# Shaping a minibinder for a winged helix-turn-helix regulator

The target is a winged helix-turn-helix transcriptional regulator from a Nitrospirota bacterium. The site is a largely helical surface, with hydrophobic patches among polar and charged residues.

Target sequence: MARVEEIQTMNTARQNEDLKGVCKETAKLFKILSNSVRLEILCHILSRKEICVKNLTEFLGRRQANVSQHLAILRNTGIIDFTRRENYVCYFLKDKKLVKLLMEFKSTIGKSRMIDFCREDGRGILVEQKFKLITAK

Starting binder, 71 residues: SAREEFRSEADRELTAAFARVMIRYVASLGGREALAELFRQMDPEELRRRVVRSMDEEEKRSFDELRDELQ

Predicted structure:
């Protein structure tokens, strides 16, 4: 009886340490991805196999320096990486474990009245364009 | 401006949707124990503010009960 309780106690303590490690990594991911620009970037990348920085800045409607700053954050944490194509840098999703999570995220925002930019059929529009459609006279 | 407010609301909706997905993911790893560990590693009030927009009333109660247990 004491031996069985000792083994069960050791297994529980090991599970708690494993869970702490996973939750620490998950909390870091949560903080990195709790940013609307970075989430928008990932939606565009997920909708395509890859996207070059020029097209991405056009889709985001933001200055290239600002977009590049967010891309660096995502790359340094291992979420995305890039390929060089002659004169262009194009980004793709490196952490394939995130695909399922990001697909669920896209499904959740697909019900939004305000957000319509990362459609797989290529018909997505910018938030600014959606605002204009909603407020047209 | 109305345009800036629309963009700000879209930004909040985007981050709230992600926060809800992440909380569901953590719960799938280990239920209440996994959520409790996430709360210890993050500010629970900040986390609540991010997710409350995307929760129904039962989810809000469960979140608040767990938060209160950890205090």
């Amino acid at each position: 009886m004491a031996r069985v309780e000792e083994i069960q106690t050791m297994n529980t303590a090991r599970q708690n340490e494993d869970l702490k490690g996973v939750c620490k990594e998950t909390a870091k991911l949560f903080k990195i991805l709790s940013n609307s620009v970075r989430l928008e970037i990932l939606c565009h990348i997920l909708s395509r196999k890859e996207i070059c920085v020029k097209n991405l800045t056009e889709f985001l409607g933001r200055r290239q320096a600002n977009v590049s700053q967010h891309l660096a954050i995502l790359r340094n944490t291992g979420i995305i990486d890039f390929t060089r194509r002659e004169n262009y840098v194009c980004y793709f999703l490196k952490d394939k474990k995130l695909v399922k999570l990001l697909m669920e995220f896209k499904s959740t925002i697909g019900k939004s009245r305000m957000i319509d930019f990362c459609r797989e059929d290529g018909r997505g529009i910018l938030v600014e364009q959606k605002f204009k459609l909603i407020t047209a006279k | 401006s109305a345009r800036e407010e629309f963009r700000s609301e879209a930004d909040r909706e985007l981050t709230a949707a992600f926060a809800r997905v992440m909380i569901r993911y953590v719960a799938s790893l280990g239920g209440r124990e996994a959520l409790a560990e996430l709360f210890r590693q993050m500010d629970p009030e900040e986390l609540r503010r991010r997710v409350v927009r995307s929760m129904d009333e039962e989810e809000k109660r469960s979140f608040d009960e767990l938060r209160d247990e950890l205090q």

All structures and outcomes here come from computation, not from binding experiments. Each trial mutates the current lead, the best design so far, and is compared with it. Mutations carry forward only when the variant becomes the lead.

## Trial 1: p.Asp11Glu

Q: In the binder's first helix, Asp11 hydrogen-bonds to target Ser36. What follows from lengthening this acid by one carbon?

A: The predicted effect is negative. Glu11 forms a salt bridge with target Arg62 but gives up the hydrogen bond, while binder Ala17 and Phe18 lose some packing. These losses may outweigh the new charge pair.

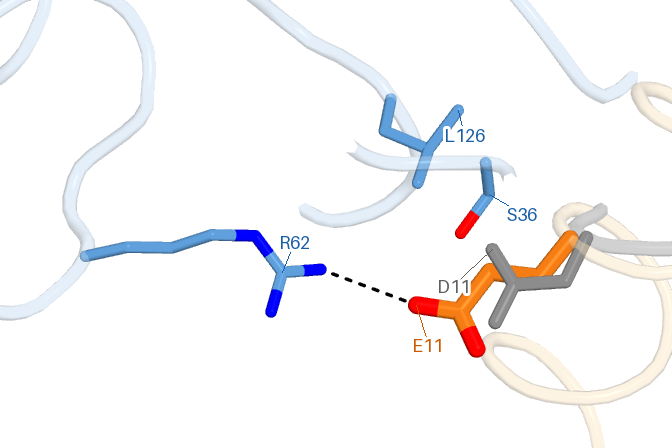
The p.Asp11Glu site, with the old side chain in gray, the new one in orange, and target Ser36, Arg62 and Leu126 in blue. These views use one predicted model apiece and draw its polar contacts as dashes; the discussion ignores those that don't recur across predictions.

## Trial 2: p.Leu14Gln, p.Leu29Phe, p.Glu37Ala

Q: Binder Leu14 nestles among target Ser36, Phe105, Ile109, Ile115 and Phe117. Further along the first helix, Leu29 grazes target Val22 and Thr26, and in the second, Glu37 meets target Lys20 and Cys23. How do glutamine, phenylalanine and alanine fare in their places?

A: The variant is a far poorer predicted binder, with no reliable bound arrangement. Polar glutamine in a mostly hydrophobic pocket is a plausible cause, though the other mutations may contribute.

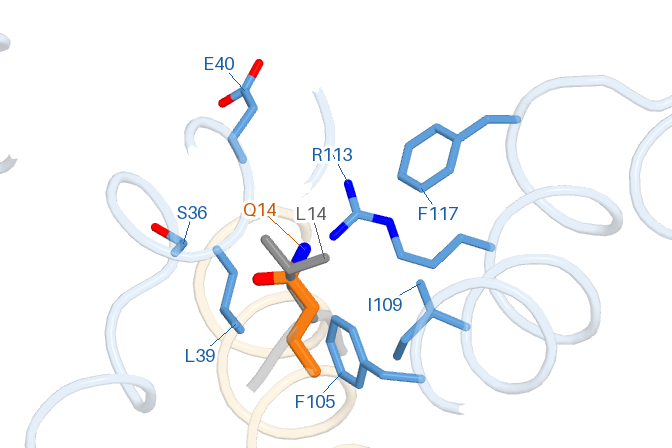
Mutation p.Leu14Gln with target Ser36, Leu39, Glu40, Phe105, Ile109, Arg113 and Phe117.

## Trial 3: p.Phe6Leu, p.Glu33His, p.Glu37Gln

Q: Early in the binder's first helix, Phe6 lies against target Met114, Val127, Lys130, Phe131 and Ile134. In the second, Glu33 touches target Leu19, and Glu37 target Lys20 and Cys23. What happens when the ring and both acids are replaced?

A: The set is predicted to impair binding. Leu6 retains only target Met114 and Phe131, His33 adds a hydrogen bond to target Asn16, and Gln37 loses target Lys20. Leucine's smaller footprint may be responsible, but it is not tested alone.

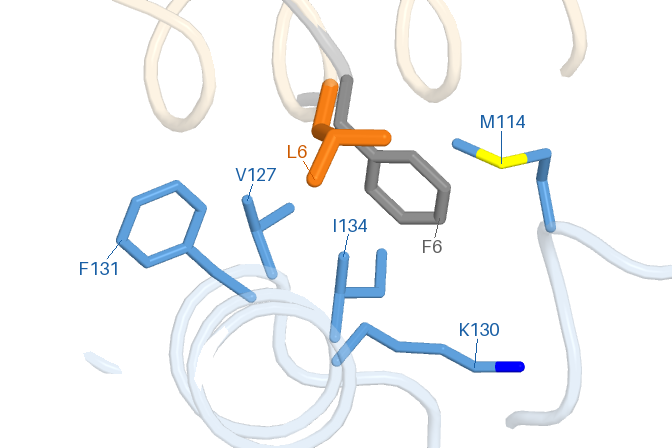
Mutation p.Phe6Leu among target Met114, Val127, Lys130, Phe131 and Ile134.

## Trial 4: p.Glu13Val

Q: Glu13, in the binder's first helix, hydrogen-bonds to target Ser112 and touches target Ile115. What does a short, nonpolar valine do here?

A: It is predicted to be tolerated, and the current lead stays. Val13 has no lasting target contact, suggesting that the hydrogen bond adds little.

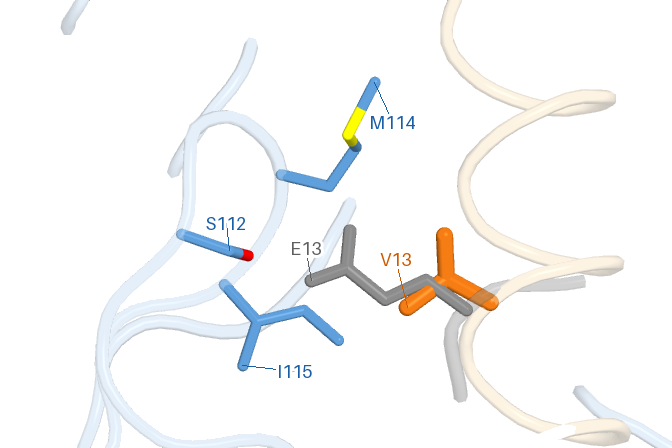
Mutation p.Glu13Val near target Ser112, Met114 and Ile115.

## Trial 5: p.Leu14Asp, p.Arg24Tyr, p.Gln41Lys

Q: Binder Leu14 fills the pocket by target Phe105, and first-helix Arg24 pairs with target Glu104. Second-helix Gln41 touches target Lys24 and hydrogen-bonds to the backbone of target Lys20. What comes of altering the charge at all three?

A: The predicted effect is strongly negative, and the binder cannot be placed with confidence. Burying aspartate in a hydrophobic pocket is probably costly, although removing the salt bridge or bringing lysine near target lysines could also matter.

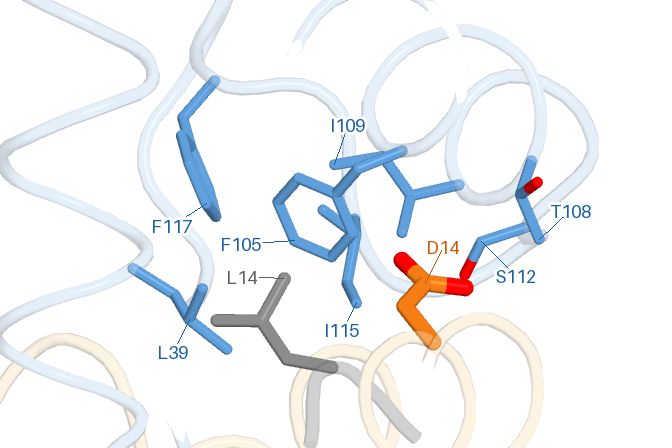
Mutation p.Leu14Asp, with the variant overlaid on the earlier pose, near target Leu39, Phe105, Ile109, Ile115 and Phe117.

## Trial 6: p.Ala10Gly

Q: Ala10, in the binder's first helix, rests against target Met114 and Val127. What is the effect of removing its methyl group?

A: This is predicted to be damaging. Gly10 makes no consistent contact, the binder shifts, and its Ala2 and Arg3 lose their hold on the target. Lost packing and glycine's weak helix preference are both reasonable explanations.

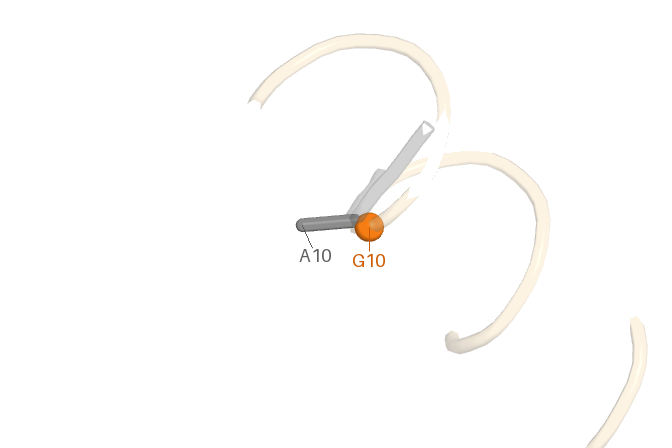
Mutation p.Ala10Gly, with the old binder overlaid on the new pose and no target residue near enough to draw.

## Trial 7: p.Gln41Glu

Q: Binder Gln41 hydrogen-bonds to the backbone of target Lys20 and leans on target Lys24. How does an acid of similar shape compare?

A: Predicted binding is about the same, so glutamine stays. Glu41 loses the hydrogen bond but still touches target Lys24, whose positive charge may compensate.

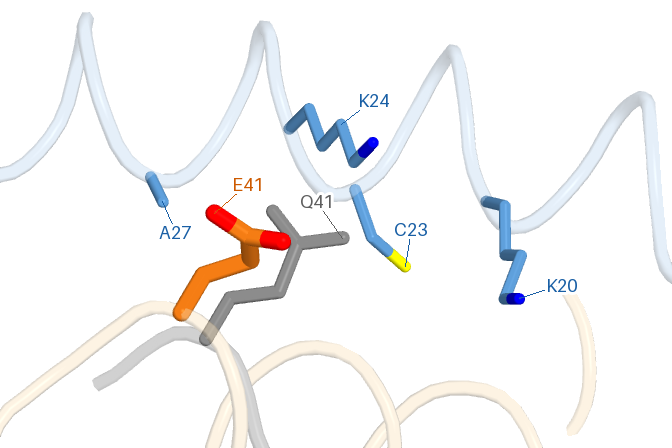
Mutation p.Gln41Glu beside target Lys20, Cys23, Lys24 and Ala27.

## Trial 8: p.Leu38Phe

Q: Leu38, in the binder's second helix, contacts target Ala27. What happens with a larger, aromatic side chain?

A: The mutation is predicted to improve binding, and this variant becomes the current lead. Phe38 spans target Thr26, Ala27 and Phe30, while binder Glu46 gains contact with target Lys31. The ring probably covers helical surface that leucine leaves open.

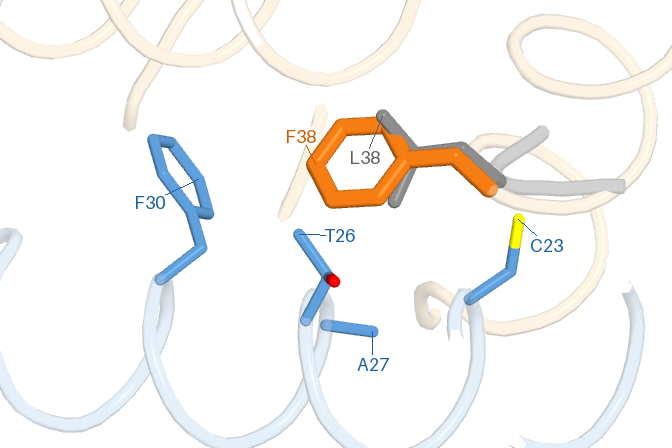
Mutation p.Leu38Phe with target Cys23, Thr26, Ala27 and Phe30.

## Trial 9: p.Met42Ala

Q: From the loop after the binder's second helix, Met42 reaches target Phe30. What does trimming it to alanine do?

A: The predicted effect is neutral, and the lead keeps methionine. Ala42 only brushes target Ala27, but binder Leu47 now meets target Phe30, perhaps making up for lost packing.

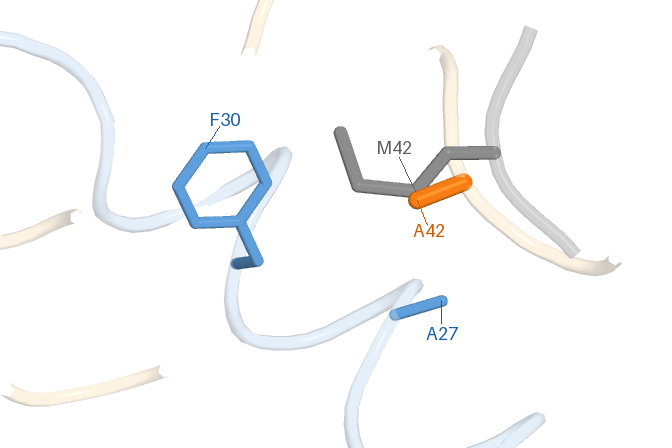
Mutation p.Met42Ala near target Ala27 and Phe30.

## Trial 10: p.Arg7Asn, p.Glu9Asp, p.Glu37Ala

Q: In the current lead, first-helix Arg7 pairs with target Glu128 but sits against the like-charged target Arg62. Binder Glu9 touches target Met114, and binder Glu37 target Lys20 and Cys23. What if all three are shortened?

A: Together they are predicted to be tolerated, though none is adopted. Asn7 has no persistent contact, Asp9 skims target Met114 and Phe131, and Ala37 keeps target Cys23. Relief from charge repulsion may offset the missing salt bridge.

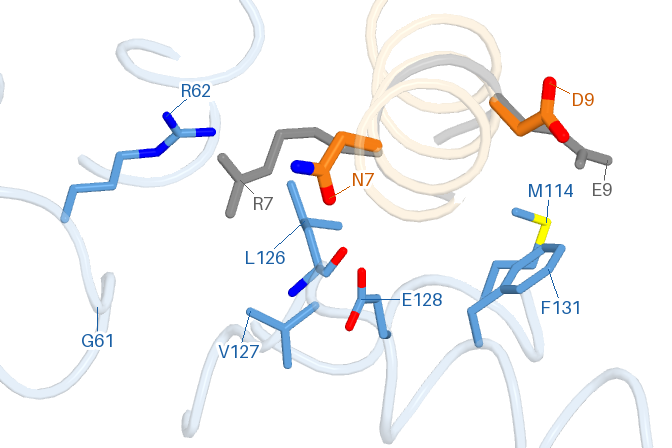
Mutations p.Arg7Asn and p.Glu9Asp with target residues including Arg62, Met114, Glu128 and Phe131.

## Trial 11: p.Leu14Met

Q: Binder Leu14 now contacts target Ser36, Glu40, Phe105, Ile109 and Ile115. How does flexible methionine fare in this pocket?

A: Predicted binding hardly changes, and leucine remains. Met14 trades target Glu40 and Ile109 for target Leu39 and Phe117. The pocket seems to accept either hydrophobic shape.

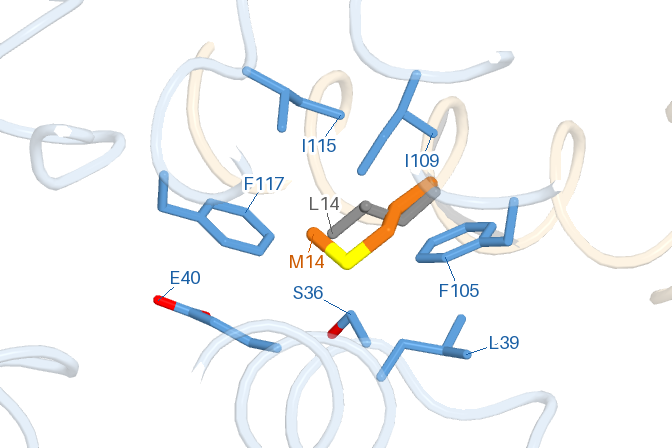
Mutation p.Leu14Met among target Ser36, Leu39, Glu40, Phe105, Ile109, Ile115 and Phe117.

## Trial 12: p.Glu13Leu

Q: Binder Glu13 still hydrogen-bonds to target Ser112. What results from substituting leucine, whose side chain cannot do so?

A: The variant is a comparable predicted binder and does not replace the lead. Leu13 makes only glancing contact with target Met114 and Ile115. As with valine, the hydrogen bond appears dispensable.

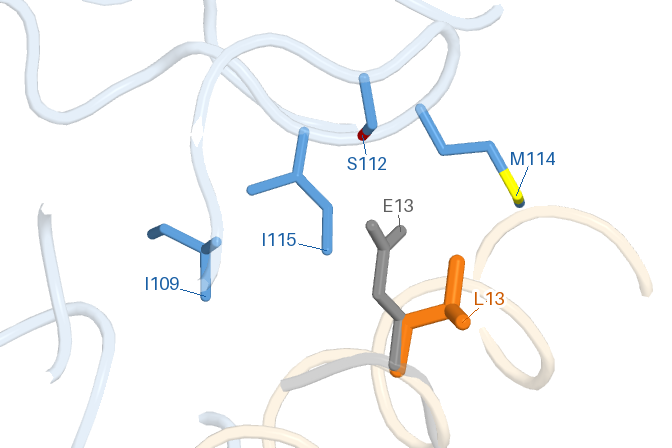
Mutation p.Glu13Leu near target Ile109, Ser112, Met114 and Ile115.

## Trial 13: p.Asp11Glu

Q: With Phe38 in the binder, Asp11 retains its hydrogen bond to target Ser36. What does glutamate do in this background?

A: It is predicted to be tolerated, leaving the lead unchanged. Glu11 again swaps the hydrogen bond for a salt bridge with target Arg62. No packing is lost elsewhere this time, which may explain the difference from trial 1.

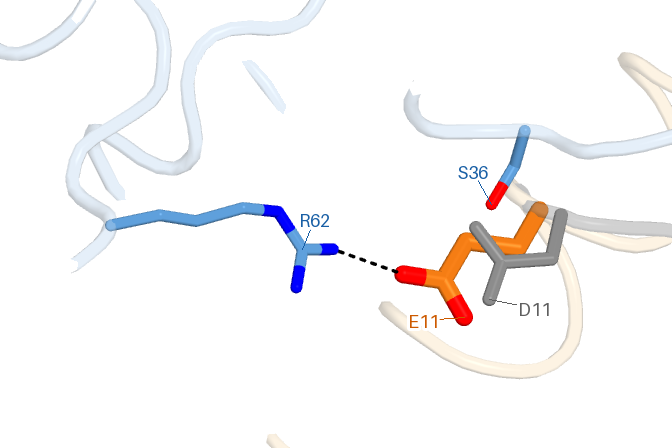
Mutation p.Asp11Glu with target Ser36 and Arg62.

## Trial 14: p.Arg3Leu

Q: Near the binder's N-terminus, Arg3 forms a salt bridge with target Glu128 and lies along target Phe131. How does uncharged leucine compare?

A: The predicted effect is neutral, so arginine stays. Leu3 touches both target residues, suggesting that packing can stand in for the charge pair.

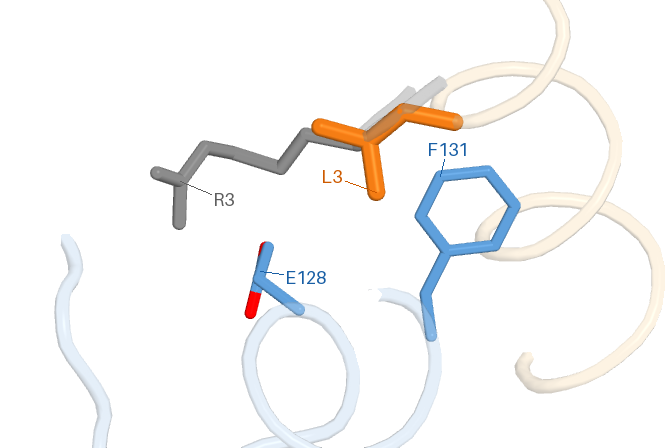
Mutation p.Arg3Leu beside target Glu128 and Phe131.

## Trial 15: p.Ala10Gly, p.Ala17Glu, p.Phe38Leu

Q: In the binder's first helix, Ala10 touches target Val127, and Ala17 target Phe105 and Ile109. Binder Phe38 covers target Thr26, Ala27 and Phe30. What do glycine, glutamate and leucine do together?

A: They are predicted to impair binding severely. Gly10 loses its contact, Glu17 meets target Thr108 instead of its hydrophobic neighbors, and Leu38 keeps only target Ala27. Trials 6 and 8 suggest that Gly10 and Leu38 both cost something, while the share of Glu17 is unknown.

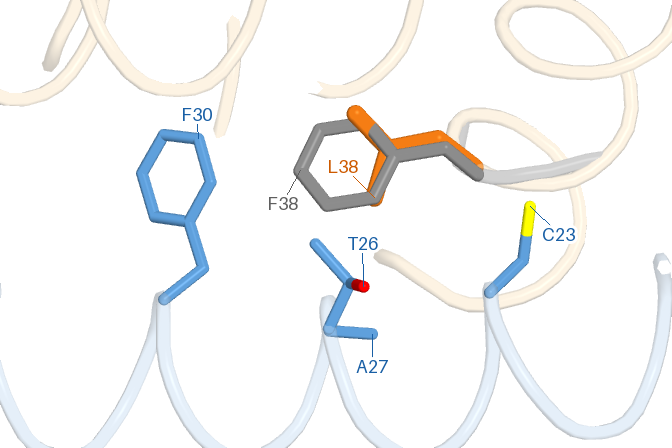
Mutation p.Phe38Leu with target Cys23, Thr26, Ala27 and Phe30.

## Trial 16: p.Leu14Met, p.Met22Leu, p.Met42Ala

Q: Binder Leu14 occupies the pocket by target Phe105. First-helix Met22 touches target Phe30 and Leu101, and loop residue Met42 also touches target Phe30. What follows from reshaping these nonpolar side chains together?

A: The combination is predicted to be advantageous, and all three mutations enter the current lead. Met14 reaches target Leu39 and Phe117, Leu22 lies against target Thr26, Leu29 and Phe30, and Ala42 meets target Ala27. Binder Phe18 and Phe38 lose contact with target Phe30. Since Met14 and Ala42 are each neutral alone, the gain may come from Leu22 or from joint repacking.

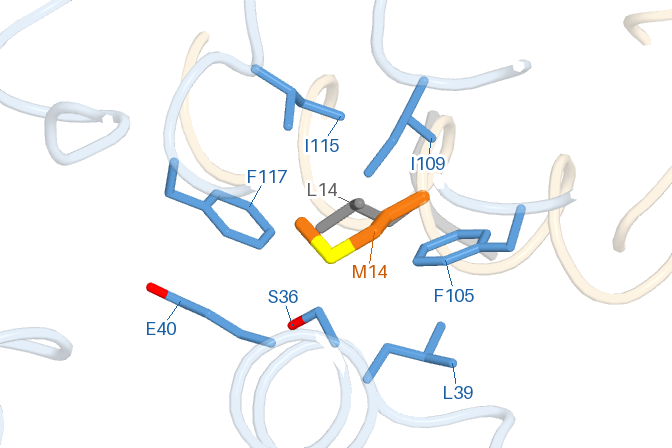
Mutation p.Leu14Met with target Ser36, Leu39, Glu40, Phe105, Ile109, Ile115 and Phe117.

## Trial 17: p.Phe6Glu, p.Ile23Leu, p.Gln41Glu

Q: Binder Phe6 contacts target Met114, Val127, Lys130, Phe131 and Ile134. First-helix Ile23 has no regular target partner, and binder Gln41 touches target Cys23 and Lys24. How does the design fare with two new acids and a leucine?

A: It is a much poorer predicted binder. Glu6 scarcely reaches target Met114, Leu23 stays off the interface, and Glu41 keeps target Lys24. Binder Ala2 and Arg3 also lose target Phe131. Because Glu41 is tolerated in trial 7, putting a charge in place of the ring is the likeliest cause, though it is not isolated.

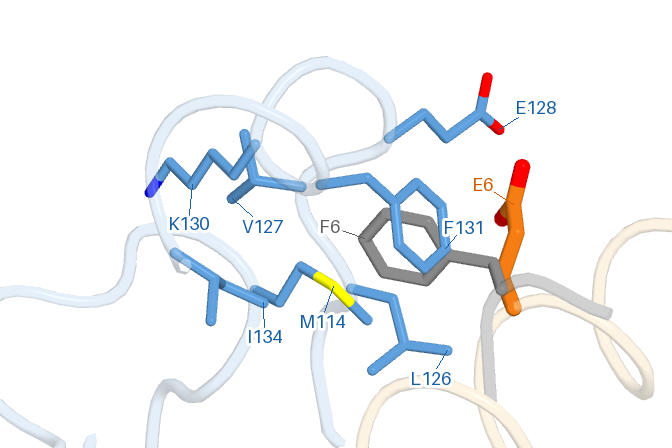
Mutation p.Phe6Glu with target residues including Met114, Val127, Lys130, Phe131 and Ile134.

## The final design

The overall best is the lead from trial 16, carrying p.Leu14Met, p.Met22Leu, p.Leu38Phe and p.Met42Ala. It is a far better predicted binder than the start, with a confidently modelled interface.

Final sequence: SAREEFRSEADREMTAAFARVLIRYVASLGGREALAEFFRQADPEELRRRVVRSMDEEEKRSFDELRDELQ

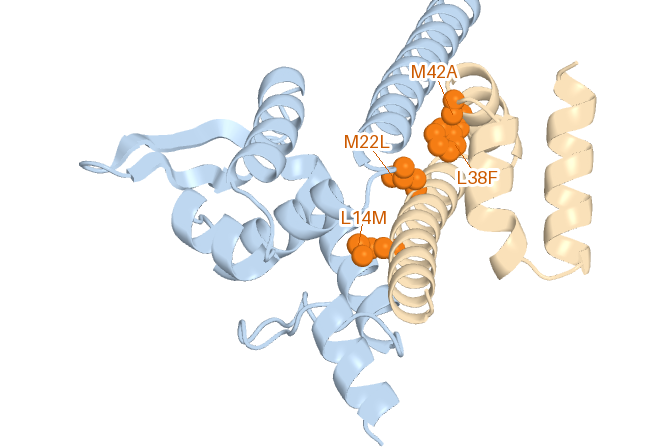
The whole final complex, with the target in pale blue, the binder in pale orange, and side chains that differ from the start as orange spheres.

## What this target wants from a binder

The predictions favor a long hydrophobic face on the binder's first helix. It presents an aromatic ring at position 6 to target Met114 and Phe131, alanine at 10 to target Val127, and leucine or methionine at 14 to the pocket around target Phe105. Binder Phe18, Val21 and Tyr25 extend this face, although no trial varies them.

Against the target helix bearing Thr26, Ala27 and Phe30, the predictions favor phenylalanine over leucine at binder position 38, and Leu22 in combination with Met14 and Ala42.

Individual polar contacts seem less important, since the salt bridge at binder position 3 and the hydrogen bonds at 13 and 41 can go without a clear predicted cost. Aspartate is the safer choice at 11. The predictions argue against glycine at 10 and, on the evidence of combined mutations only, against a smaller or charged residue at 6 and a polar or charged one at 14.